Sequence variants of a nanobody against a TorD family chaperone

The target was a cytoplasmic chaperone TorD family protein from Desulfovibrionaceae.

Target sequence: MTDKNTNTPTSEEENLDQVCLLNCIELCAIIFRGINPEECAALLDEGLPELATLSTESLQSLSGPLKDLQTSYPDVTDTFCAELESEYVRLFINSRDGIVAPLYESCYEPGSGRVMGESHVTMSKLLEEAGLAPTGEQASEPMDHLCIELEYLYVLLANGWGGNDEDSLKQARAFAAQKMVWVRKFNEKLADSDAIKFYIAASELLIAMLEEVTSS

Starting nanobody, numbered sequentially along the chain: QVQLVESGGGMVQPGGSLRLSCAASGFFFNLHDMHWVRRAPGKGPEWVSTIDSSGSTTYYADSVKGRFTISRDNAKNTLYLQMNSLKPEDTALYYCAKEGLYLRPPDGGFDYWGQGTQVTVSS

All structures and effects on binding described here came from computation, not from experiment.

The first design introduced F28N+G100D+L103W into the nanobody. In CDR1, F28 had rested against target N23, E26, L27, I30 and G47. In CDR3, G100 had grazed target E151, while L103 had contacted target L127, L132, P134, E151 and Y152. Predicted affinity was far lower, and the starting sequence remained the current lead. No reliable binding pose emerged. Lost hydrophobic packing, an acid beside target E151 and an oversized tryptophan were all plausible causes, but they could not be separated.

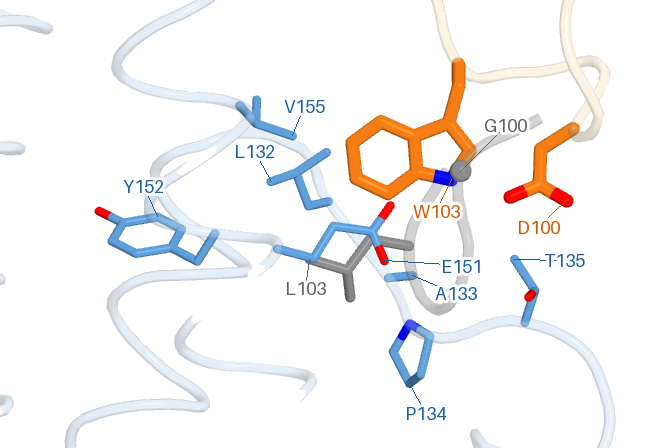
L103W and G100D, laid onto the starting pose near target L132, E151 and Y152, with old side chains in gray, new ones in orange and target residues in blue. Only one of the repeated predictions is pictured each time, with dashes for its possible hydrogen bonds; the text follows the consensus of the predictions, so the two can differ.

Y102P replaced a CDR3 tyrosine that touched target R33, Q138 and C147 and whose backbone hydrogen-bonded to target T135 and E151. The modelled interaction got weaker, and the nanobody could not be placed with confidence. Proline lacks an amide hydrogen and restricts the main chain, so it probably disturbed that backbone pairing.

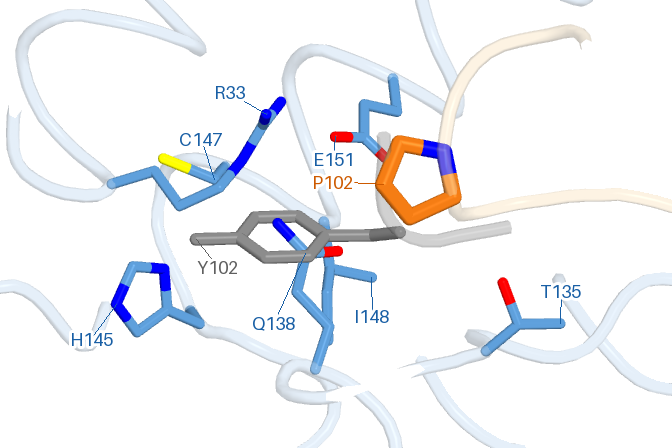
Y102P with target R33, T135, Q138 and E151.

G100K put a long, positively charged side chain on the glycine that lay just within reach of target E151. This design was predicted to bind more weakly, and its pose was uncertain. Although lysine complements glutamate in charge, the loop may have needed the small size or backbone freedom of glycine.

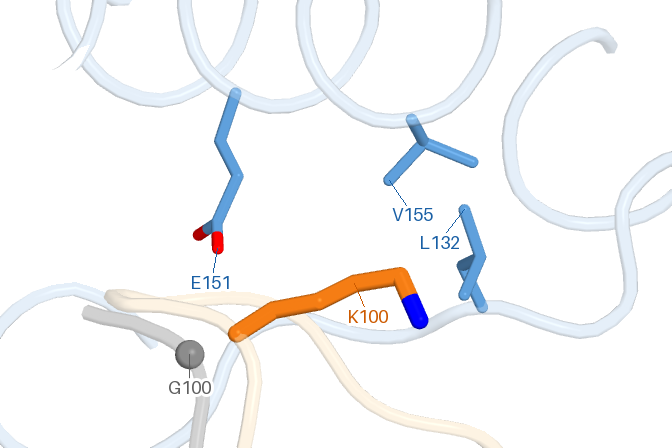
G100K beside target L132, E151 and V155.

Further along CDR3, P105W exchanged a proline that only brushed target G131 and L132. Predicted affinity was essentially unchanged, and the edit was not kept. The tryptophan lay against target G131, L132 and V155, but the added contact brought no evident benefit.

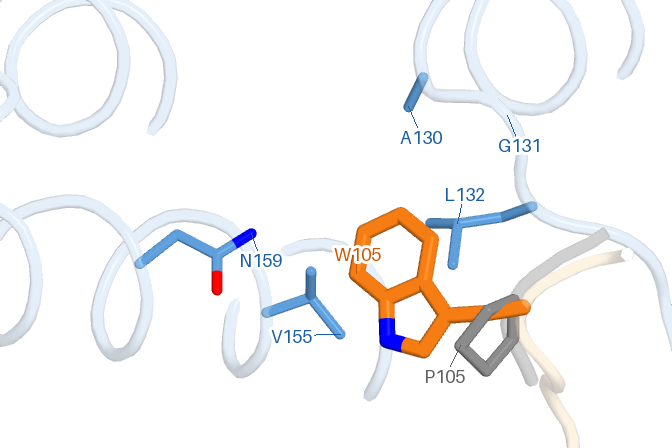
P105W near target G131, L132 and V155.

In CDR1, L31F altered a leucine that sat against the target's helical residues I30, E39 and L43. The modelled interface improved, and this design became the current lead. Phenylalanine kept the same partners, and its broader ring presumably covered the nonpolar patch more fully. The gain came despite the loss of contact between binder V2 and target Y154, and of hydrogen bonds from binder F27 and N30 to target N23 and E46, respectively.

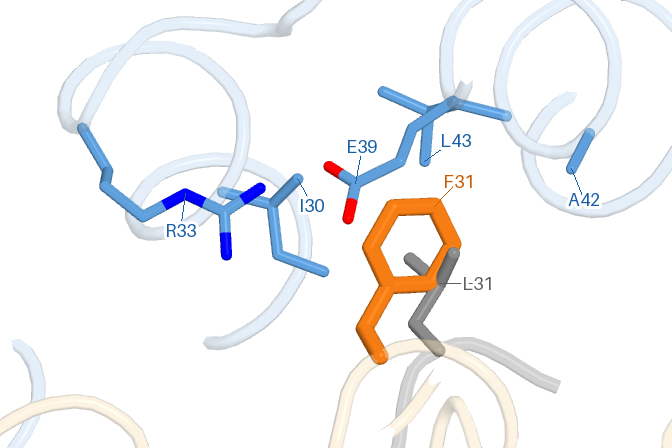
L31F among target I30, E39, A42 and L43.

F31I then placed a branched aliphatic residue where the ring had met target I30, E39 and L43. The result was inferior to the current lead by the score. Isoleucine reached only I30, and a hydrogen bond gained between the backbone of binder G26 and target Y154 did not compensate. Taken together, the residues tried here suggested that broad coverage of the patch mattered more than hydrophobicity alone.

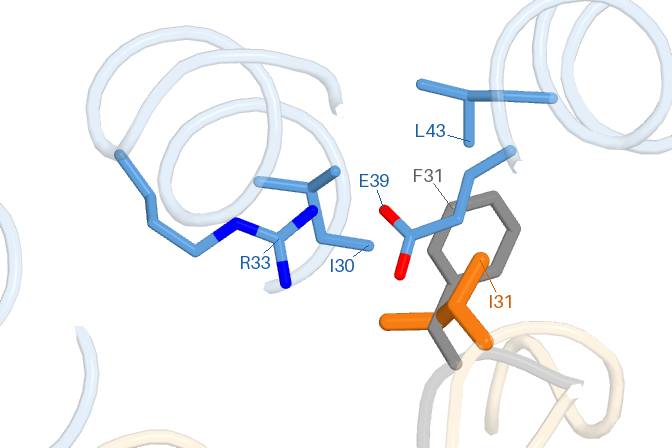
F31I with target I30, E39 and L43.

L103I shifted the branch point of a CDR3 side chain that, in the current lead, nestled against target L127, E151 and Y152. Predicted affinity was lower. Isoleucine retained those neighbours and the backbone hydrogen bond to E151, and added target A133, while binder Y112 lost contact with target Y154. The local contacts did not explain the decline, though branching next to the backbone may have changed how the loop sat.

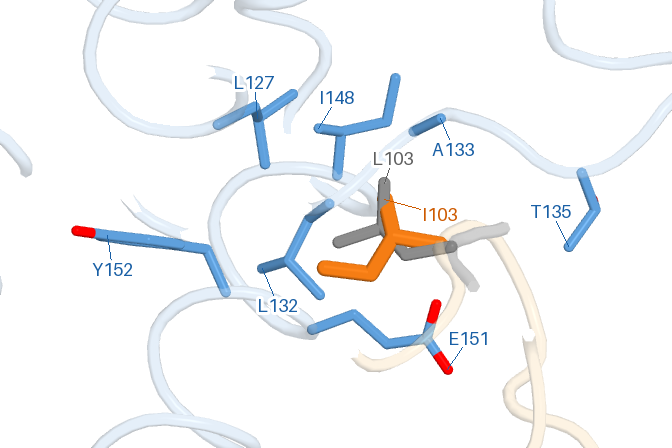
L103I among target L127, A133, E151 and Y152.

F28Y+L103P+R104F changed both loops at once. Binder F28 had covered the target patch around L27, I30 and G47, L103 had adjoined target L127, E151 and Y152, and R104 had paired its backbone with target A133 while touching T135. The modelled interface deteriorated sharply, leaving no dependable pose. A proline within the hydrogen-bonded stretch of CDR3 was a likely cause, although this design did not isolate it.

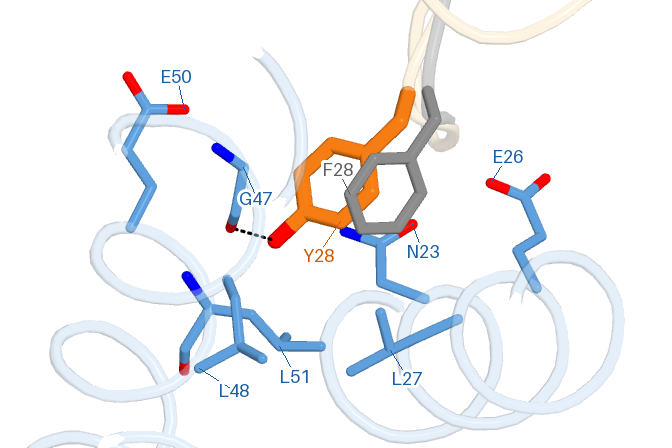
F28Y near target N23, E26, L27 and G47.

F28Y was next made alone, adding a hydroxyl to the ring that contacted target N23, E26, L27, I30 and G47. The nanobody was predicted to bind more weakly than the current lead. Tyrosine kept most of the packing and hydrogen-bonded to the backbone of G47, but no longer rested on N23. The new bond may not have repaid the cost of burying a polar group. The decline was smaller than with the combined edits, implying that L103P, R104F or both had added to that loss.

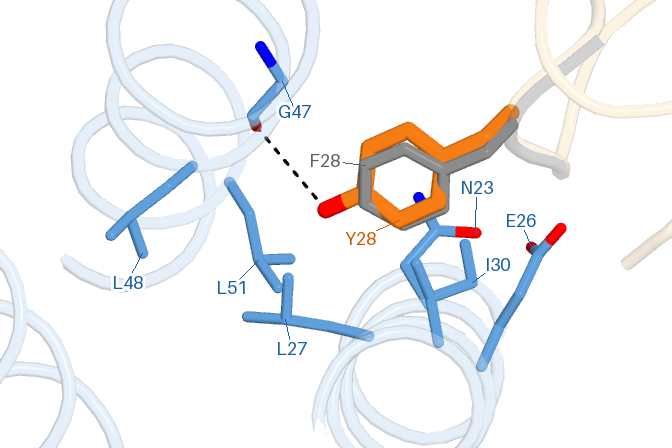
F28Y with target E26, L27, I30 and G47.

P106S replaced a CDR3 proline that leaned on target G131 and L132. The modelled interaction got stronger, and the edit joined L31F in the current lead. Serine stayed against G131, formed a main-chain hydrogen bond with it, and used its hydroxyl to bond to the backbone of G131 and L132. The exposed target backbone probably suited serine because it supplies donors that proline lacks.

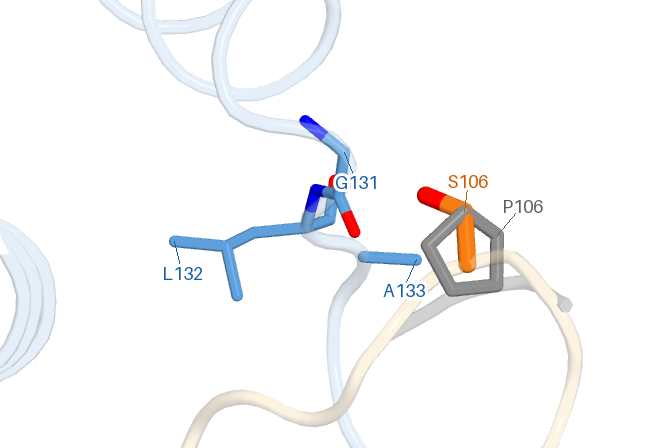
P106S beside target G131, L132 and A133.

R104Y substituted an aromatic ring for the arginine that lay against target T135 and paired with the backbone of A133. By the score, this design was inferior. Tyrosine preserved the pairing and contacted target A133, P134 and T135, while binder F28 lost a contact with target L43. These changes offered no clear explanation, but arginine's flexibility or positive charge may have been useful against this acidic target.

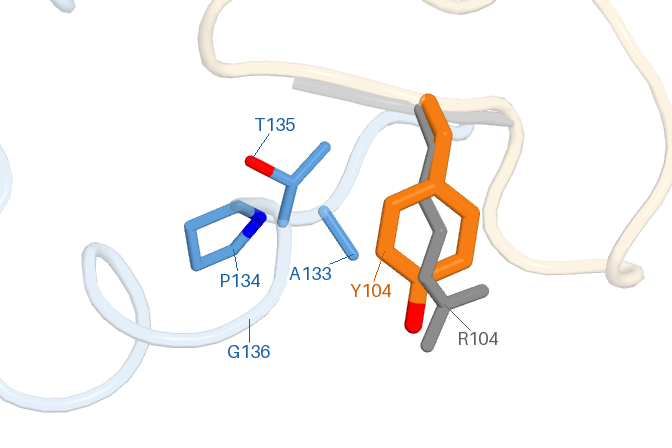
R104Y alongside target A133, P134 and T135.

E99T+Y102V+D111L combined edits across CDR3. Binder E99 had touched target T135, and D111 had skimmed target L132. Y102 had contacted target R33, Q138, C147 and I148, with backbone hydrogen bonds to T135 and E151. Predicted affinity was higher, and all three edits passed into the current lead. V102 kept those bonds and fitted against target Q138, C147, I148 and E151. T99 made no persistent contact, and L111 only grazed target L132 and V155. Removing negative charge near an acidic surface may have helped, as may the compact valine, but no single edit could be credited.

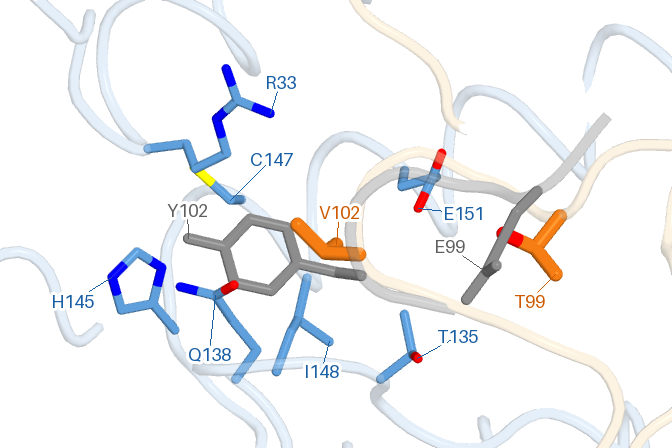
Y102V and E99T with target T135, Q138, C147, I148 and E151.

V102T introduced a polar group of similar size into the side chain lying against target Q138, C147, I148 and E151. The modelled interaction was about as strong as before, so valine was retained. Threonine preserved the backbone bonds and the packing with C147 and I148, and its hydroxyl bonded to E151. That gain may have been offset by reduced packing, including the loss of contact between binder L101 and target I30.

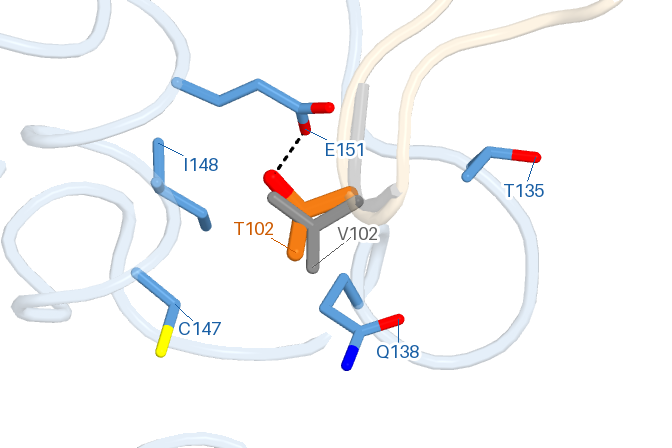
V102T near target T135, C147, I148 and E151.

P105T revisited the proline at the margin of target G131 and L132. The design was level with the current lead by the score and was not carried forward. Threonine made only glancing contact with target G131, L132 and A133. Elsewhere, binder L111 settled against target L132, and binder L103 lost target Y152. Together with the tryptophan result, this suggested that the side chain at 105 mattered little.

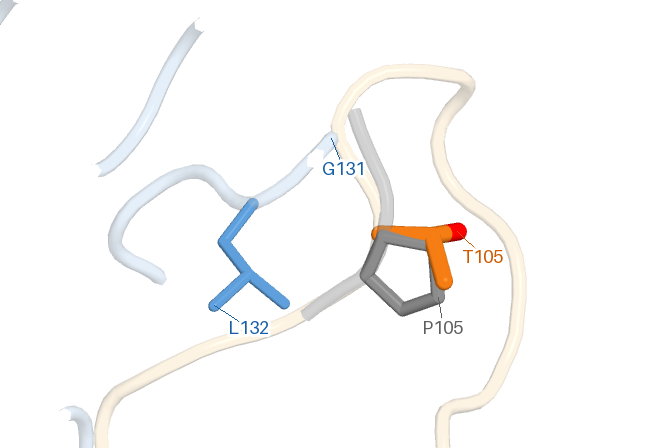
P105T beside target G131 and L132.

F28S removed the CDR1 ring that spanned target N23, E26, L27, I30 and G47. The modelled interface deteriorated. Serine kept the backbone hydrogen bond to E26 and added another through its side chain, but the packing disappeared. As with tyrosine, an extra hydrogen bond appeared to be a poor exchange for the fit of a nonpolar ring.

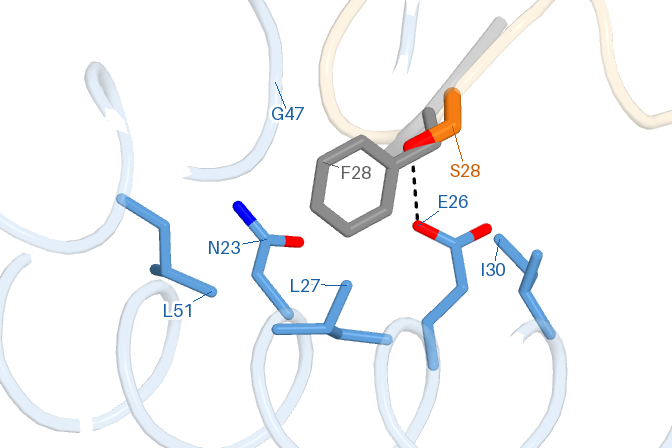
F28S with target N23, E26, L27, I30 and G47.

L101R placed a charge at a CDR3 position where leucine had contacted target A29, I30 and R33 and bonded through its backbone to target E151. Predicted affinity hardly moved, and leucine stayed. Arginine maintained that bond and the I30 contact but approached the like-charged R33, while binder V102 gained contact with R33. The retained and added packing may have balanced the repulsion.

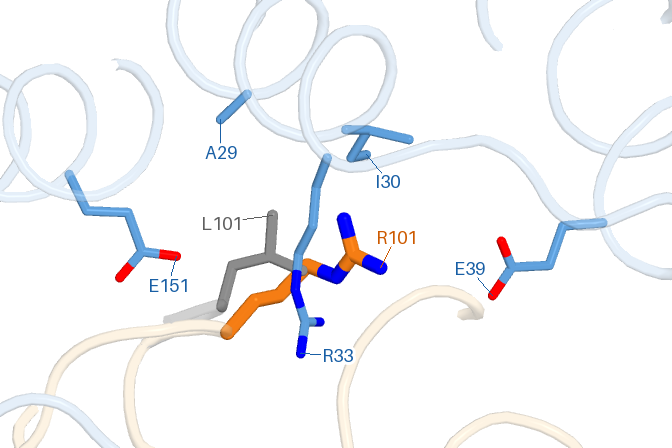
L101R among target A29, I30, R33 and E151.

G26P constrained a CDR1 glycine that made only faint contact with target N23 and Y154. This design was predicted to bind more weakly and was set aside. Proline rested on target V19, and binder V2 regained contact with target Y154, so lost contacts did not readily account for the result. The start of the loop may have required a backbone conformation accessible to glycine.

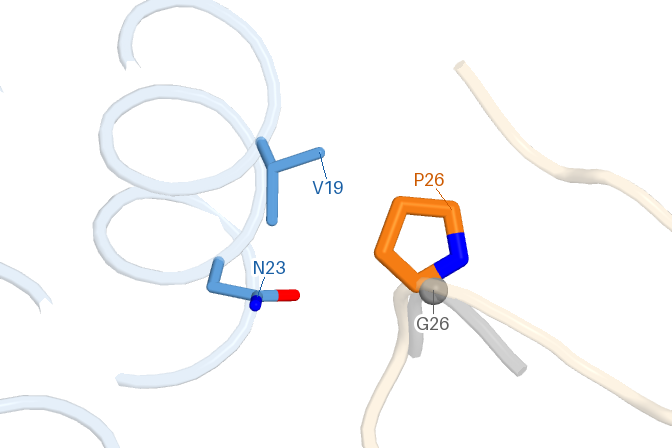
G26P near target V19 and N23.

The best design overall carried L31F+E99T+Y102V+P106S+D111L. It was far superior to the starting nanobody by the score, and its interface was predicted with confidence.

Final sequence: QVQLVESGGGMVQPGGSLRLSCAASGFFFNFHDMHWVRRAPGKGPEWVSTIDSSGSTTYYADSVKGRFTISRDNAKNTLYLQMNSLKPEDTALYYCAKTGLVLRPSDGGFLYWGQGTQVTVSS

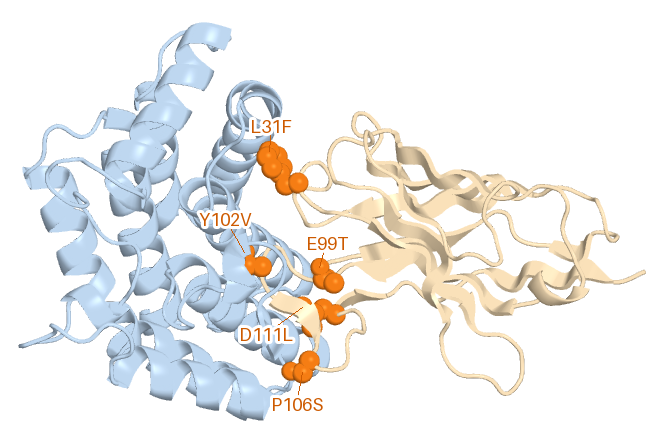
The whole final complex, with the target in pale blue, the nanobody in pale orange and side chains that differ from the start as orange spheres.

The predictions favored a binder that covered the target's helices with aromatic CDR1 residues. Phenylalanine was the best residue tried at binder position 28, against target L27, I30 and G47, and at 31, against target I30, E39, A42 and L43. Binder H32, which was never varied, and the backbone of F28 hydrogen-bonded to target E26.

In CDR3, the predictions favored an intact run of backbone hydrogen bonds, from binder 101 to 103 onto target E151, from 102 onto T135, from 104 onto A133 and from 106 onto G131. Leucine or arginine served at 101, and compact valine or threonine at 102. Leucine was preferred at 103, arginine at 104 and hydrogen-donating serine at 106, whereas 105 tolerated very different residues. Neutral residues at 99 and 111 were favored only as part of a combined change. The edits to avoid, on this computed evidence, were proline at 26, 102 and probably 103, polar groups at 28, isoleucine at 31 or 103, tyrosine at 104, and a charged side chain in place of G100. Added contacts alone were an unreliable guide to higher predicted affinity.